# A nanobody against a DUF2249 domain-containing protein

The only tryptophan in the target, a DUF2249 domain-containing protein from Actinomycetes, is the most distinctive residue of the site studied here. It lies on a strand, in a surface that also takes in part of a helix. All structures and binding effects described below were computed, and none was measured.

Target sequence: MSTHEQIPLTETKQHACGCGCSDEGVPTLDARVIPHAIRHATVFGAFAAIPAGGSMDLIAPHNPLPLLAQLQDQFGAIDIAYLEEGPEKWTLRLTRSA

Starting nanobody: QVQLQESGGGLVQAGGSLRLSCAASGRTSGLLLMGWFRQAPGKEREFVATINLLAGKTYYTDSVKGRFTISRDNAKNTVYLQMNSLKPDDTAVYYCAASNRLTRRFYDPNVYNYWGQGTQVTVSS

Predicted starting complex, target first:
């Protein structure tokens, strides 16, 4: 029985299981590869799955200010930190209130 | 890189008013907090007021609530501090500060990445 089949989600690794199984740090969602029509719903669904006090990283092709405002409105107090500030790649760490 | 330029400081009699301005320039697209700290001689720098640039919510230290108002120019990366009913205890160098982080610890100067050079406010009794 193999116990090493899981692929970490925290790296931008192609062709790997993206479920973020076991041993992983902060989950990362790369919105740049999500079709535009479902991008908003996908980001909201991912953030909703993060437990209170937990974090996720979001990668976006533009500064996602409208999305950030909507997340704050729906989930209340959230912490936001820019890890990368464009111009073509925006990486944000989003943390839910405990 | 972000640069902050304060203006509007000066000398005023107790009970008077001043308006401070802070213009941000450079790569301002990632700013999420802008606000004001102050430092009196021989004291540590203290939080005065800040504004959440994403949602517009404002926060104040207790000693200035009801007297000071922070606001922003929607078209510019400029924030203002309207200071009314000034007291001699408000005498300090006022610093503009900005951050690329939004956090509940907005009162902590270590949250702020960018600082102005300061403008003196002196309130005579």
């Amino acid at each position: 029985m193999s116990t090493h089949e899981q692929i970490p989600l925290t790296e931008t690794k192609q062709h790997a299981c993206g479920c973020g199984c076991s041993d992983e740090g902060v989950p990362t969602l790369d919105a740049r590869v999500i079709p535009h029509a479902i991008r908003h719903a996908t980001v909201f669904g991912a953030f909703a799955a993060i437990p209170a006090g937990g974090s996720m990283d979001l990668i976006a092709p533009h500064n996602p200010l409208p999305l950030l405002a909507q997340l704050q409105d729906q989930f209340g107090a959230i912490d936001i930190a820019y890890l990368e500030e464009g111009p073509e790649k925006w990486t944000l760490r989003l943390t839910r209130s405990a | 890189q972000v640069q902050l330029q304060e203006s509007g400081g000066g000398l005023v009699q107790a009970g008077g008013s001043l308006r401070l301005s802070c213009a941000a320039s450079g790569r301002t697209s990632g700013l999420l907090l802008m606000g004001w700290f102050r430092q009196a001689p021989g004291k540590e720098r203290e939080f005065v007021a800040t504004i959440n640039l994403l949602a517009g919510k404002t926060y104040y230290t207790d000693s200035v609530k009801g007297r000071f108002t922070i606001s922003r120019d929607n078209a510019k990366n400029t924030v203002y501090l309207q200071m009314n009913s000034l007291k001699p205890d408000d005498t300090a160098v006022y610093y503009c500060a900005a951050s690329n982080r939004l956090t509940r610890r907005f009162y902590d100067p270590n949250v702020y990445n960018y600082w102005g050079q300061g403008t003196q406010v002196t309130v005579s009794s």

Residues are numbered sequentially along each chain, without an antibody numbering scheme. All swaps were made in the binder, and each candidate was compared with the parent sequence, the best design up to that point.

## Candidate 1

S29E, in CDR1, was predicted to stabilize the complex. The binder's serine had hydrogen-bonded to target N63 through the backbone. Glutamate kept that bond and also lay against target W90, so its longer side chain probably helped by covering part of the ring. The swap was carried forward.

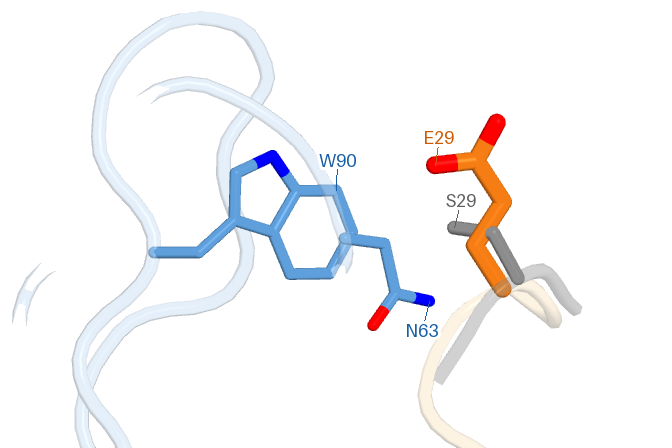
S29E beside target N63 and W90, with the old side chain gray, the new one orange and target residues blue. Throughout, dashed lines are the polar contacts of just the one model drawn; the text follows the consensus of the predictions, so the two can differ.

## Candidate 2

N100T, in CDR3, scored below the parent sequence. The binder's asparagine had made a backbone-to-backbone hydrogen bond with target Y82 and another hydrogen bond with E85. The shorter, branched threonine made neither and only grazed the strand, which likely explained the decline.

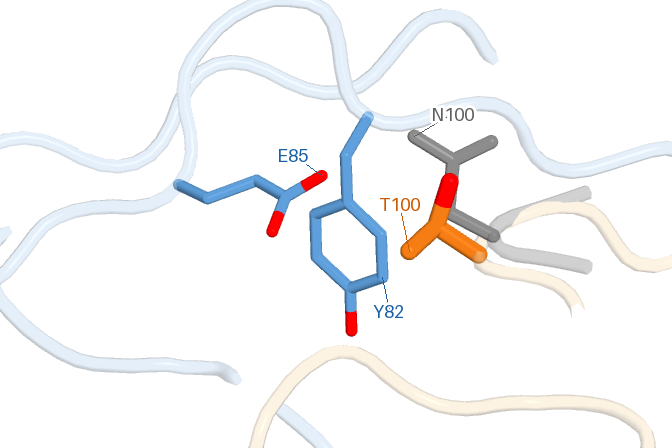
N100T with target Y82 and E85.

## Candidate 3

R101K, in CDR3, left predicted binding essentially unchanged. Lysine rested on target A81 as arginine had, suggesting that either long side chain could cover this small methyl group. Binder R104 gained a contact with target S97, to no evident benefit, and the swap was not kept.

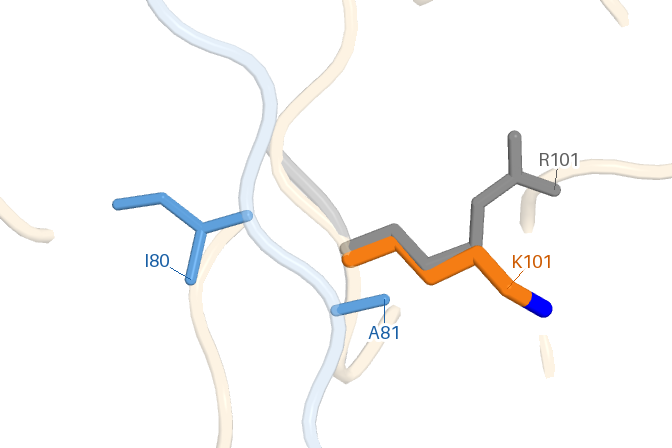
R101K with target I80 and A81.

## Candidate 4

R27I and E29F in CDR1, together with R101H in CDR3, scored far below the parent sequence. No reliable bound arrangement emerged. In the parent, binder R27 had hydrogen-bonded to the backbone of target E85 and G86, something an isoleucine side chain cannot do. The swaps also altered the residues facing target W90 and A81, so the cause remained unresolved.

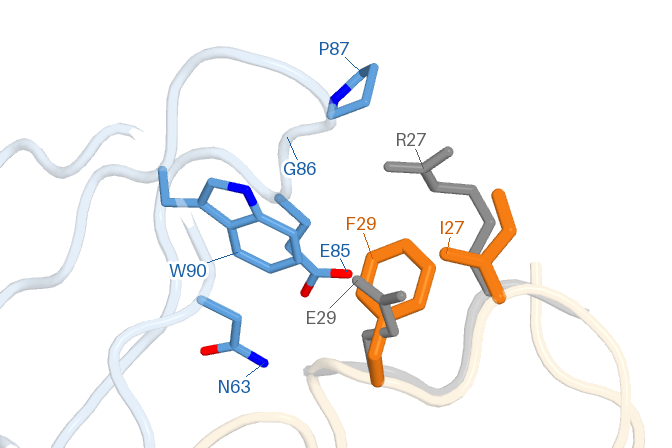
E29F and R27I with target N63, E85, G86, P87 and W90.

## Candidate 5

With G30S in CDR1 and N100T and V111I in CDR3, the binder was predicted to bind more tightly. Glycine had only brushed the target, whereas serine packed against target Y82 and hydrogen-bonded to E85. Binder T100 again gave up the asparagine's bonds, and position 111 made no lasting contact before or after.

Because N100T alone had been unfavorable, the serine plausibly compensated by giving E85 a new partner, although G30S was never tested alone. All three swaps entered the parent sequence.

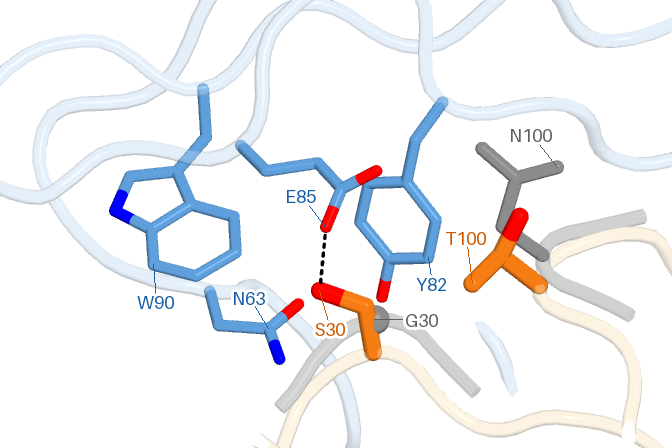
N100T and G30S with target N63, Y82, E85 and W90.

## Candidate 6

Combining S30T in CDR1 with L102Y and T103I in CDR3 was predicted to destabilize the complex severely. The binder could not be placed with confidence. Threonine added a methyl group where serine had met target Y82 and E85, while tyrosine replaced a leucine that had packed on target I80 and paired with its backbone. Crowding at either position was possible but unproven.

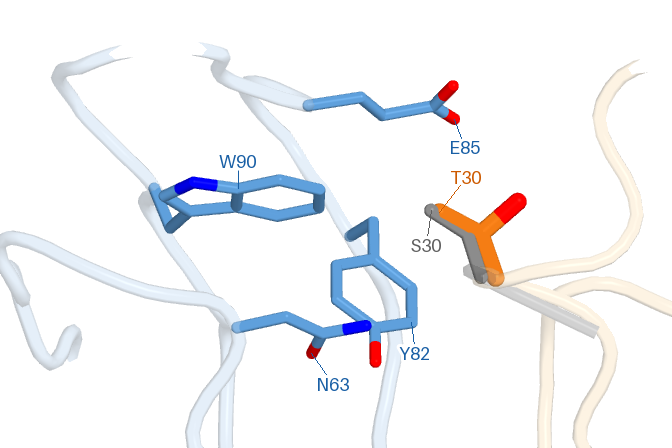
S30T with target N63, Y82, E85 and W90.

## Candidate 7

The swaps S30Y, T100S and T103K gave much weaker predicted binding. The binder's new tyrosine lay against target Y82 and E85 but lacked the serine's hydrogen bond, and S100 remained marginal. K103 formed a salt bridge with target D79, which threonine had scarcely reached. Whatever that charge pair contributed, it did not rescue the combination.

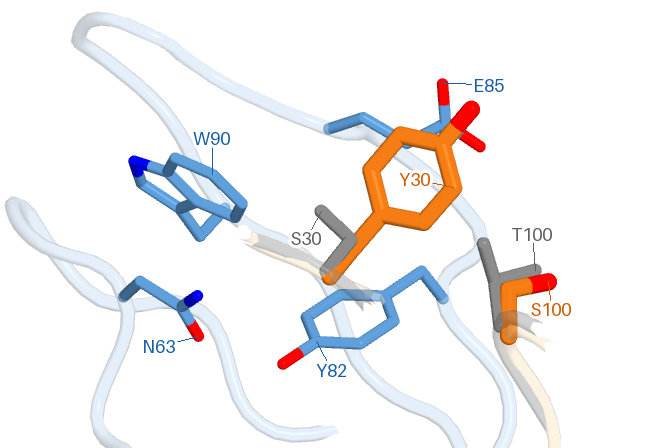
S30Y and T100S with target N63, Y82, E85 and W90.

## Candidate 8

A55S, in CDR2, scored about level with the parent sequence. Both alanine and serine sat at the fringe of target Q72, and the added hydroxyl found no hydrogen-bond partner on the target. The parent was retained.

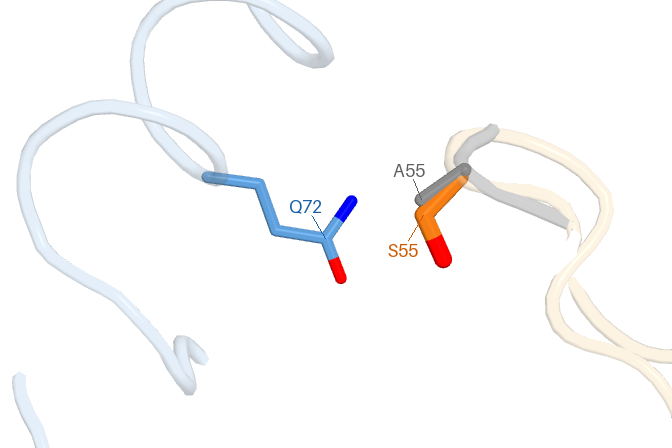
A55S with target Q72.

## Candidate 9

A candidate carrying S30N, R101E and T103S scored far below its parent. Binder N30 hydrogen-bonded to target N63 and E85 and packed on Y82 and W90, reaching further than serine had. E101 still covered target A81, S103 stayed at the margin of D79, and binder R104 gained a salt bridge with D79.

These contacts did not explain the loss. One possibility was that reversing the charge at position 101 was costly near the target's acidic D79 and E85.

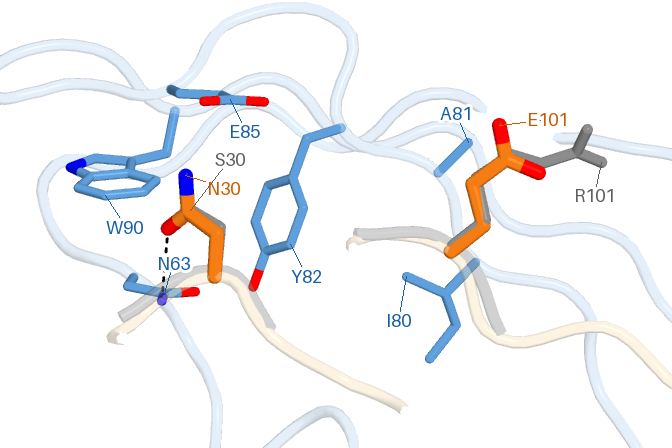
S30N and R101E with target N63, I80, A81, Y82, E85 and W90.

## Candidate 10

L32Y in CDR1, L54I in CDR2 and T103I in CDR3 were together predicted to weaken binding greatly. No dependable model of the complex resulted. The two binder leucines had supplied nonpolar packing, L32 against target I80 and Y82 and L54 against L68. A larger ring or an earlier branch point may have fitted poorly, but neither was tested separately.

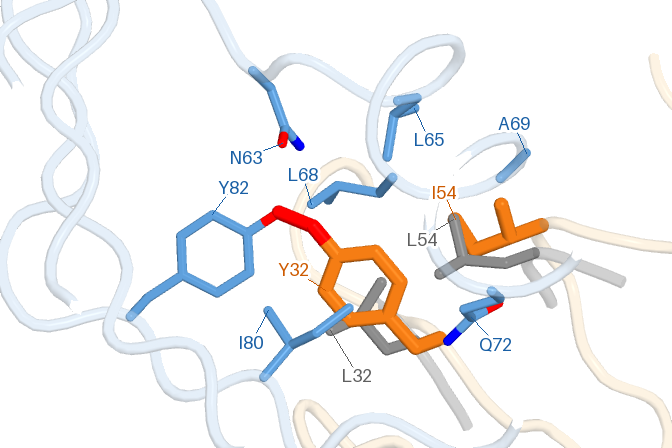
L32Y and L54I with target N63, L65, L68, A69, Q72, I80 and Y82.

## Candidate 11

A55S, joined by R101T and R104P in CDR3, was predicted to destabilize the complex strongly. Binder T101 only skimmed target A81, and P104 lost the arginine's packing on target A77. Proline may also have constrained the loop. Since A55S alone had been neutral, suspicion fell on the CDR3 pair.

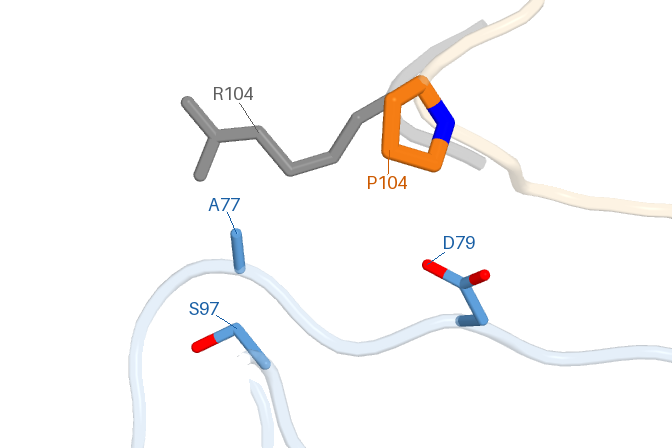
R104P with target A77, D79 and S97.

## Candidate 12

A55S and K57R in CDR2, with P109E in CDR3, made no appreciable difference to predicted binding. Binder S55 stayed peripheral to target Q72, and positions 57 and 109 had no persistent target contact in either form. Changes away from the contact surface appeared to be tolerated, but these were not adopted.

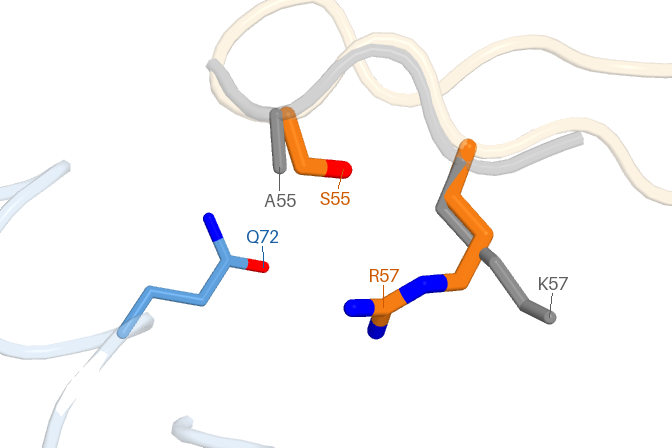
A55S and K57R with target Q72.

## Candidate 13

With S30R alone, the binder was predicted to bind more weakly. Arginine still packed on target Y82 and replaced the serine's hydrogen bond to E85 with a salt bridge. However, binder R27 lost its bond to the E85 backbone, E29 left target W90, and R101 left A81. The bulky side chain apparently reached its charged partner at the expense of the surrounding fit.

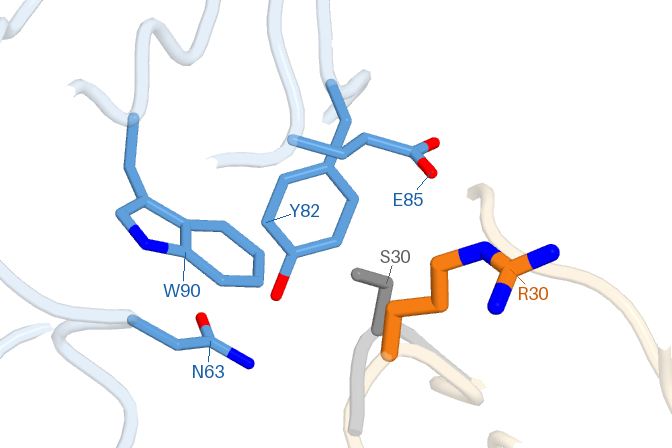
S30R with target N63, Y82, E85 and W90.

## Candidate 14

S30H, L54N and T100L, one swap in each CDR, scored far below the parent sequence. The binder's position on the target became uncertain. Histidine and leucine added bulk near target Y82 and E85, and asparagine put a polar amide where leucine had met the nonpolar target L68. Any of these could have contributed.

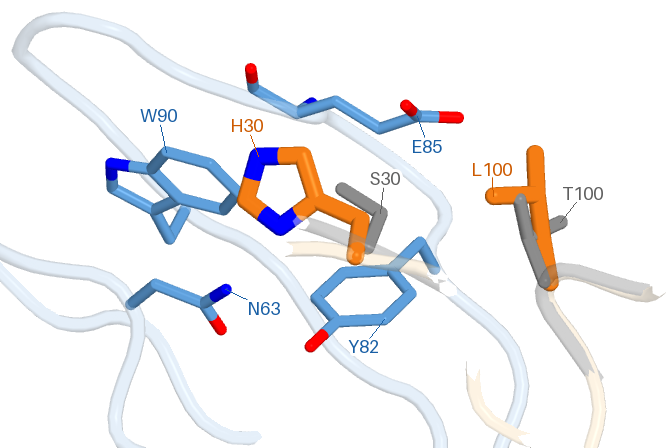
S30H and T100L laid onto the earlier design's pose, with target N63, Y82, E85 and W90.

## Candidate 15

Predicted binding fell sharply with R27T, L54M and R101I. Binder M54 spread across target L68, A69, Q72 and I80, and T103 gained a hydrogen bond to target D79. Meanwhile, T27 lost the arginine's bond to the E85 backbone, I101 made only glancing contact with A81, and binder N52 lost its bond to Q72. Those losses seemed to outweigh the broader packing, though no single swap could be blamed.

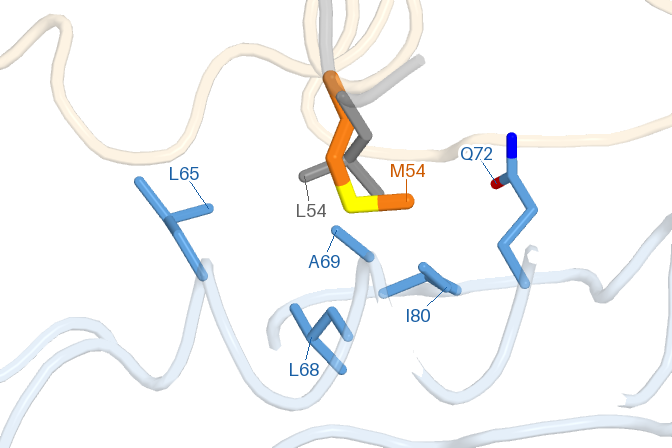
L54M with target L65, L68, A69, Q72 and I80.

## Candidate 16

N52D and A55S in CDR2, with R104Q in CDR3, scored above the parent sequence. Binder D52 kept the hydrogen bond to target Q72, S55 remained peripheral, and Q104 packed on target A77 as arginine had. These unchanged contacts did not account for the gain. A carboxylate may have accepted the bond from Q72 more strongly, but N52D and R104Q were never separated. All three swaps were kept.

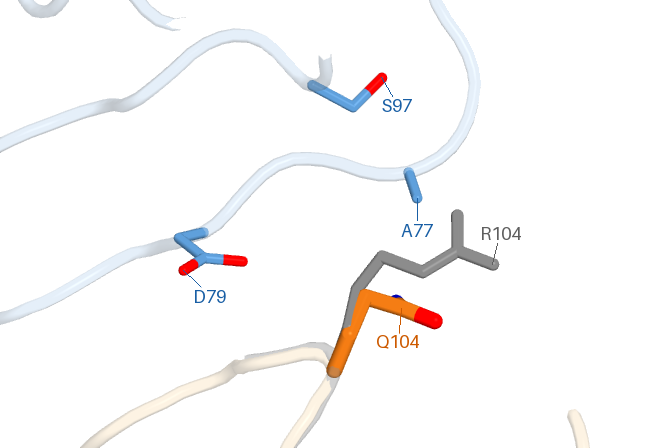
R104Q with target A77, D79 and S97.

## The final design and what the predictions favored

Candidate 16 was the best design, scoring far above the starting nanobody with a confidently modelled interface. It carried S29E, G30S, N52D, A55S, N100T, R104Q and V111I.

Final nanobody: QVQLQESGGGLVQAGGSLRLSCAASGRTESLLLMGWFRQAPGKEREFVATIDLLSGKTYYTDSVKGRFTISRDNAKNTVYLQMNSLKPDDTAVYYCAASTRLTQRFYDPNIYNYWGQGTQVTVSS

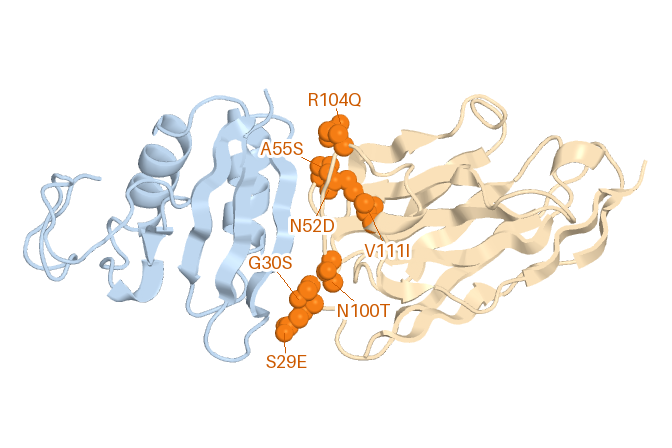
The whole final complex, with the target pale blue, the binder pale orange and side chains that differ from the start as orange spheres.

In CDR1, the predictions favored glutamate at binder position 29 to cover target W90, and a small serine at 30 to meet Y82 and E85. Binder R27 held the E85 backbone. The nonpolar contacts came from binder leucines: L32 on target I80 and Y82, L54 on L65 and L68, and L102 on I80, with which it also shared a backbone hydrogen bond.

Around these, the preferred design offered a hydrogen-bond acceptor at 52 for target Q72, a threonine at 103 bonded to D79, and a glutamine at 104 against A77. A long basic side chain at 101, either arginine or lysine, suited target A81.

The predictions argued against enlarging S30, and against giving up N100 without another partner for target E85. Replacing R27 or the three leucines also looked risky, although those swaps were tested only in combinations. New salt bridges and wider packing were not enough in candidates that lost established contacts.